# Editing a nanobody against a Burkholderiales DUF6950 domain-containing protein

Target sequence: MTELDDFVNARRAIPFEYFQHDCAHVAADWVKARTGHDALAPLRGEGAPLDGGSLLRALRFVRQAGGGADARASFIAAGEFLLGPARPGLTARRGDVVLARSGAKVGRVSGYSFGICTGAHVVAPGTDRLEFLPITSAEAAWSL

Starting nanobody, numbered sequentially along the chain: EVQLVESGGGLVQAGGSLRLSCVASGIDSLSKMNAWYRQPPGNERDWVATIVNDGTFYADSVKGRFTVSRDNAKNTLYLQMNSLEPEDTATYYCWDFRRRIWGQGTLVTVSS

Every structure and outcome here is a computed prediction, with nothing measured in the lab.

## T56L/F57E

If T56L/F57E goes ahead, the parent, here the starting design, is predicted to remain the better binder. In the binder's CDR2, Thr56 makes a backbone hydrogen bond to target Arg60, and Phe57 lies against target Pro49, Arg57, Arg60 and Phe61. Glutamate could complement those arginines, but probably cannot replace a ring's nonpolar packing. The variant has no reliable pose to confirm this, and the parent stays.

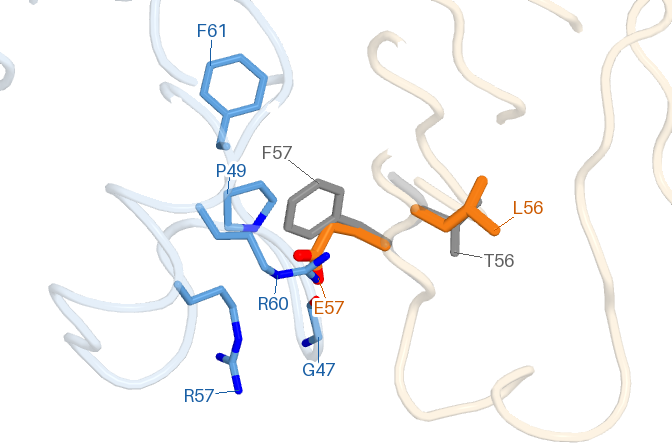
T56L/F57E laid onto the parent's pose near target Pro49, Arg57, Arg60 and Phe61, with old side chains gray, new ones orange and target residues blue. Here and below, any dashes link polar atoms that lie close in one sampled model; a bond that most other predictions lack is treated as absent in the text.

## V52I/N53R

With V52I/N53R, predicted binding gets better, and this becomes the parent. In CDR2, Ile52 keeps valine's contacts with target Phe61, Ala65 and Phe81 but gives up Gln64. Binder Asn53 hydrogen-bonds to the target backbone at Gln64 and Ala65; arginine keeps the Ala65 bond and adds packing against Ala65 and Phe81. Its long aliphatic stem may cover this nonpolar patch better.

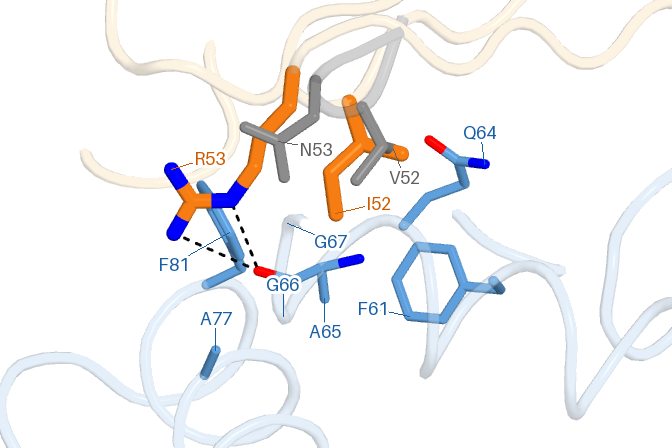
V52I/N53R beside target Phe61, Gln64, Ala65 and Phe81.

## K32G/M33L

K32G/M33L leaves the modelled hold tighter, and both CDR1 edits carry forward. Glycine gives up most of Lys32's contact with target Phe81, while Leu33 keeps methionine's partners, target Phe61 and Phe81, and adds Leu82. Binder Arg100 loses its hydrogen bond to that leucine's backbone. A better hydrophobic fit at position 33 plausibly outweighs the losses, though glycine could also help the loop settle.

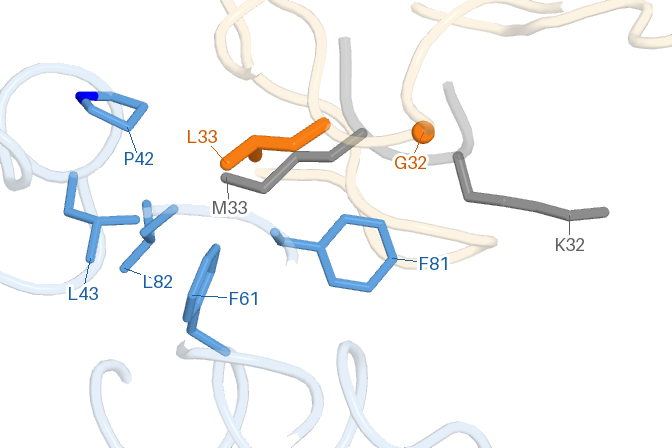
K32G/M33L beside target Phe61, Phe81 and Leu82.

## F97L/R98Y

F97L/R98Y versus the parent: a large predicted advantage to the parent. In CDR3, Phe97 rests on target Pro42, and Arg98 only grazes target Glu80, Phe81, Gly84 and Pro85. The variant cannot be placed with confidence, and these modest contacts do not explain so large a drop.

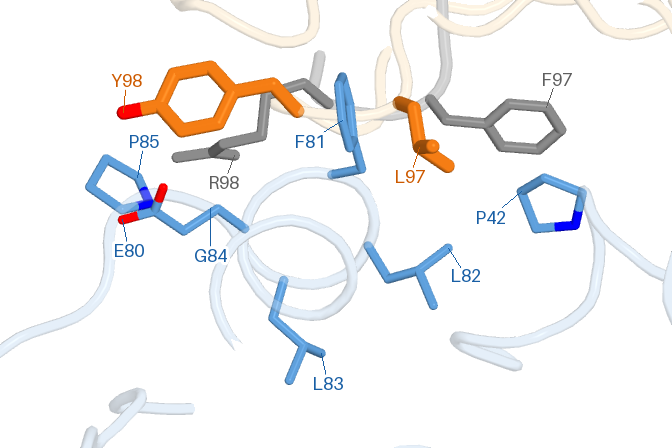
F97L/R98Y near target Pro42, Glu80, Phe81 and Gly84.

## F57L/R98K

If F57L/R98K is made, the parent is expected to be the far better binder. Lysine preserves the charge at binder position 98, so suspicion falls on Leu57, which may be too small to span target Pro49, Arg57, Arg60 and Phe61 as the ring does. Without a dependable pose, that remains an inference.

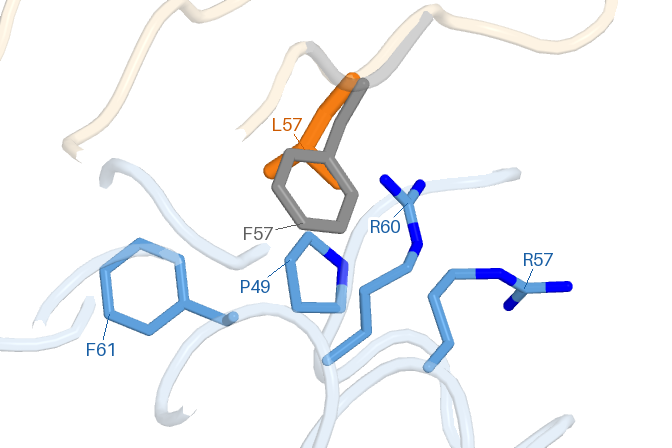
F57L laid onto the parent's pose among target Pro49, Arg57, Arg60 and Phe61.

## L33A/I52L

When it comes to L33A/I52L, computed binding gets far worse, and no clear pose emerges. In the parent, both residues contact target Phe61 and Phe81. Alanine probably leaves a gap against those rings, while leucine at 52 moves the side chain's branch point and may fit less snugly.

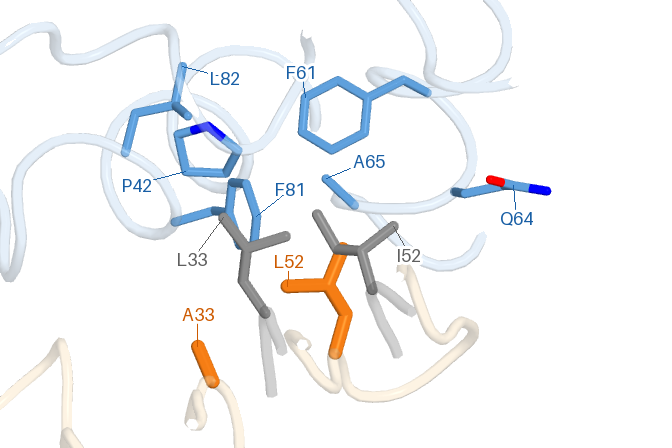
L33A/I52L near target Phe61, Ala65, Phe81 and Leu82.

## S31R/G55A

S31R/G55A leaves the predicted hold far looser and the docking uncertain. Binder Ser31 only brushes target Phe81, whereas binder Gly55 hydrogen-bonds through its backbone to target Gln64. The CDR2 turn may need glycine's conformational freedom, though a bulky arginine in CDR1 could also interfere.

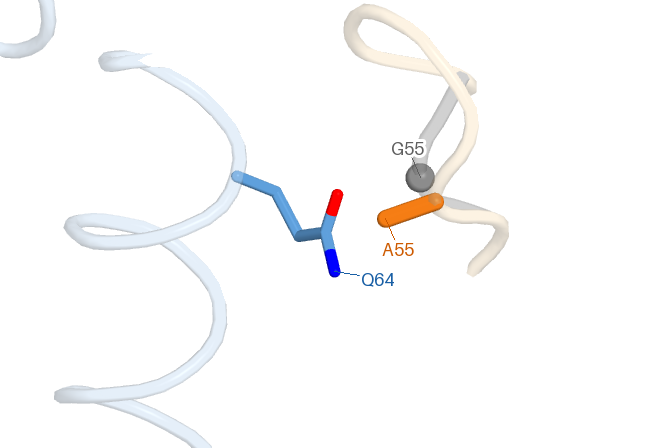
G55A beside target Gln64.

## F57L/Y58R

Between F57L/Y58R and the parent, predicted binding strongly favors the parent. Binder Tyr58 merely skims target Glu46 and Gly47, so losing the extensive packing of binder Phe57 seems the likelier cause. Neither Leu57 variant finds a convincing pose, although each carries a second edit.

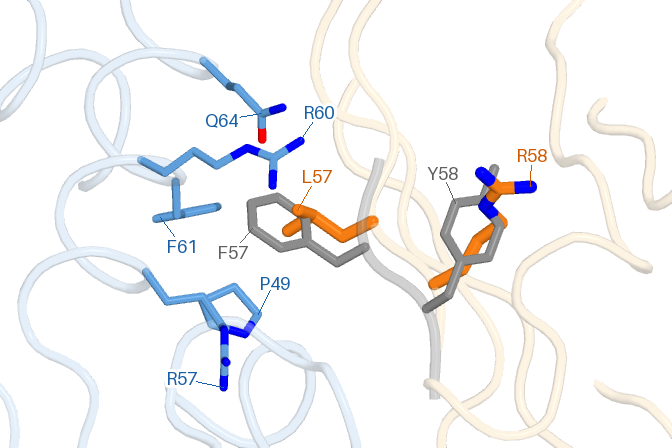
F57L/Y58R near target Pro49, Arg57, Arg60 and Phe61.

## L33F/R53I

If L33F/R53I goes ahead, the parent is predicted to bind far better. Phenylalanine may crowd the space that binder Leu33 fills among target Phe61, Phe81 and Leu82, and isoleucine's side chain cannot reproduce Arg53's hydrogen bond to target Ala65. The variant's placement is too doubtful to separate these possibilities.

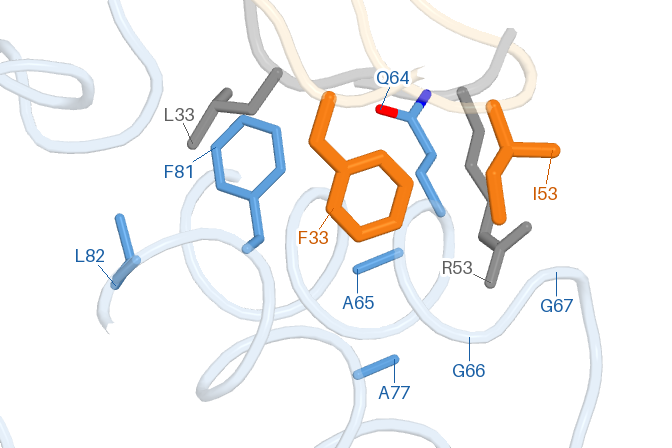
L33F/R53I near target Ala65, Phe81 and Leu82.

## F57Y/R98G

With F57Y/R98G, modelled binding gets much worse, and the pose is unresolved. Tyrosine keeps the ring at binder position 57, but its hydroxyl may be hard to accommodate around target Pro49 and Phe61. Alternatively, glycine at 98, which removes a charge near target Glu80, may make CDR3 too flexible.

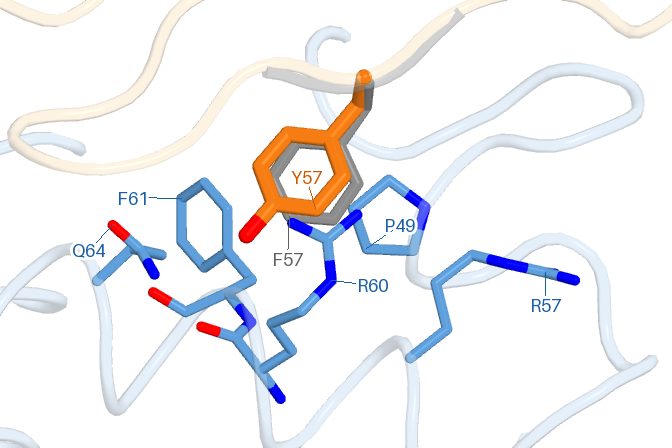
F57Y laid onto the parent's pose among target Pro49, Arg57, Arg60 and Phe61.

## G32L/D54S

G32L/D54S leaves the expected hold much looser, with no trustworthy pose. Binder Gly32 and Asp54 make only glancing contact with target Phe81 and Gln64, respectively. The contacts therefore explain little, and altered loop shape is one possibility.

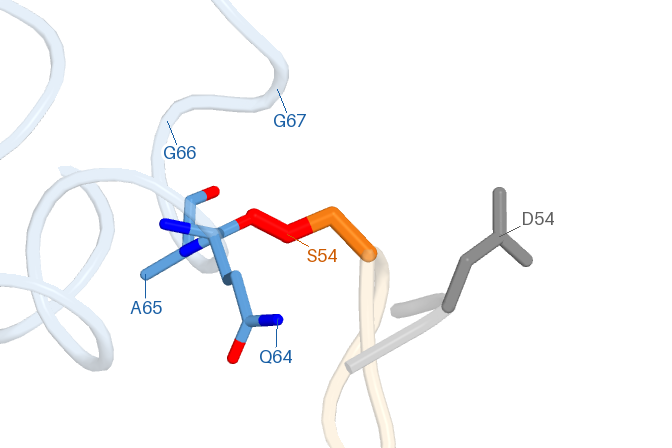
D54S near target Gln64, Ala65, Gly66 and Gly67.

## D28S/F97P

D28S/F97P versus the parent: the predicted advantage goes to the variant, which becomes the parent. Position 28 in CDR1 makes no consistent target contact before or after. In CDR3, Pro97 rests on target Pro42 just as phenylalanine does, and binder framework residue Tyr37 gains a hydrogen bond to the backbone of target Ala41. A compact, rigid proline may let the framework approach more closely, though Ser28 could contribute indirectly.

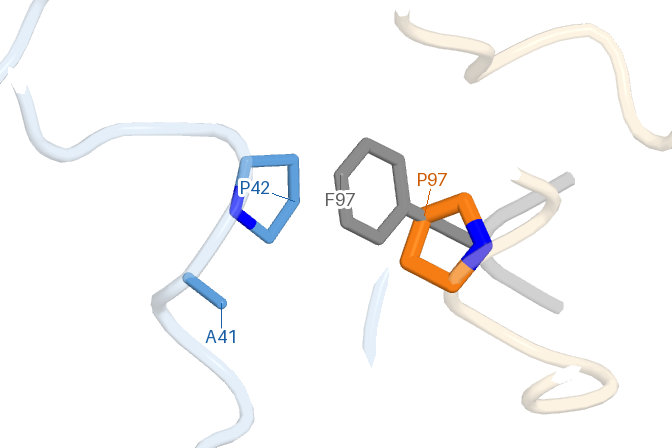
F97P beside target Ala41 and Pro42.

## I52V/R53N

If I52V/R53N is made, the parent is expected to remain the better binder by far. This restores the starting pair in CDR2, yet now yields no well-defined complex. A plausible cost is losing binder Arg53's packing against target Ala65 and Phe81, which the shorter asparagine lacks in the starting design.

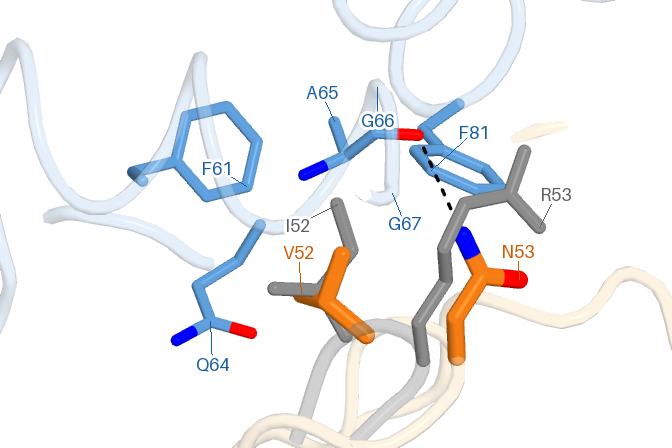
I52V/R53N near target Phe61, Gln64, Ala65 and Phe81.

## F57K/Y58N

As for F57K/Y58N, predicted binding gets far worse, and the binder's position is unclear. Lysine removes the ring at 57 and would bring positive charge close to target Arg57 and Arg60, both probably unfavorable. Asparagine may also forfeit binder Tyr58's light contact with target Glu46 and Gly47.

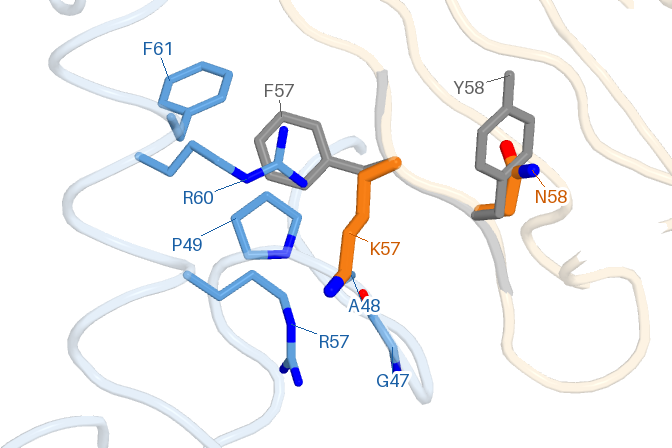
F57K/Y58N laid onto the parent's pose near target Gly47, Pro49, Arg57, Arg60 and Phe61.

## I52V/R99A

I52V/R99A leaves the computed hold tighter, and both edits are kept. Binder Val52 regains target Gln64 while retaining Phe61, Ala65 and Phe81. Position 99 has no stable target contact either way, but CDR3 contacts shift: binder Trp95 takes over from Pro97 against target Pro42, and binder Arg98 stops packing against target Gly84. Either edit could supply the gain. Since valine is tolerated here, R53N is the likelier culprit in I52V/R53N.

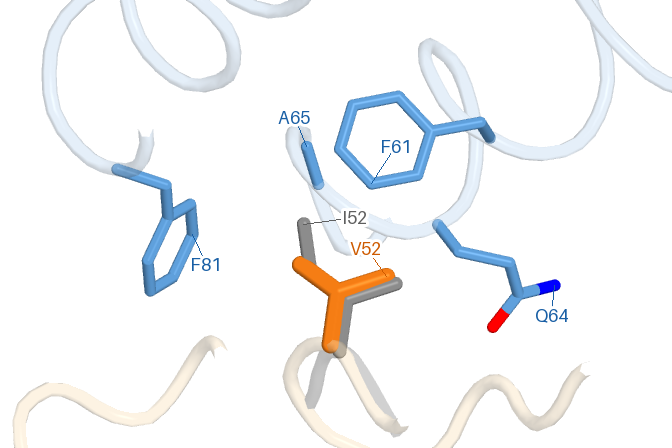
I52V beside target Phe61, Gln64, Ala65 and Phe81.

## The final design

The best design carries D28S/K32G/M33L/N53R/F97P/R99A, with position 52 back to valine. It is predicted to bind far better than the starting design, through a confidently modelled interface.

Final sequence: EVQLVESGGGLVQAGGSLRLSCVASGISSLSGLNAWYRQPPGNERDWVATIVRDGTFYADSVKGRFTVSRDNAKNTLYLQMNSLEPEDTATYYCWDPRARIWGQGTLVTVSS

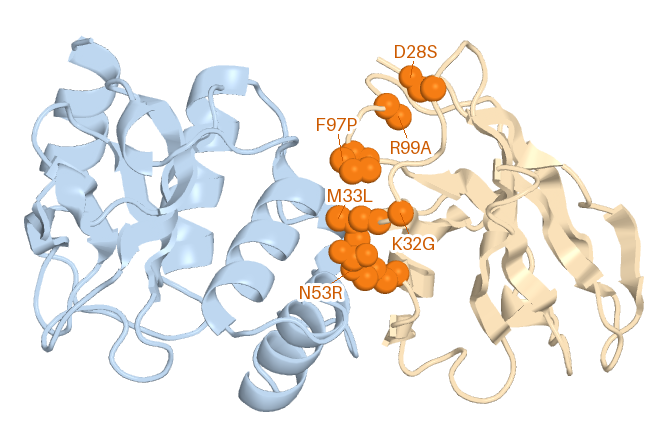
The final complex, with the target pale blue, the binder pale orange and side chains that differ from the start as orange spheres.

## What this target wants from a binder

The predictions favor medium-sized aliphatic side chains against target Phe61 and Phe81: leucine at binder position 33 and valine or isoleucine at 52. Beside them, they favor binder Arg53, which both reaches target Phe81 and hydrogen-bonds to the backbone of target Ala65. Binder Phe57 covers target Pro49, Arg57, Arg60 and Phe61, and every variant replacing it fares worse.

Backbone hydrogen bonds from binder Gly55, Thr56 and Asp60 engage target Gln64, Arg60 and Glu46, respectively. Binder Trp47 lies on the target loop at Gly45, Gly47 and Ala48. Binder Tyr37, Thr50 and Trp95 gather around target Ala41 and Pro42, and binder Arg100 hydrogen-bonds to target His37.

Because all edits come in pairs, single-residue preferences are inferences. With that caveat, the predictions favor keeping binder Gly32, Gly55, Pro97 and Arg98, and avoiding alanine or phenylalanine at 33, shorter side chains at 53 and replacement of Phe57, even by tyrosine.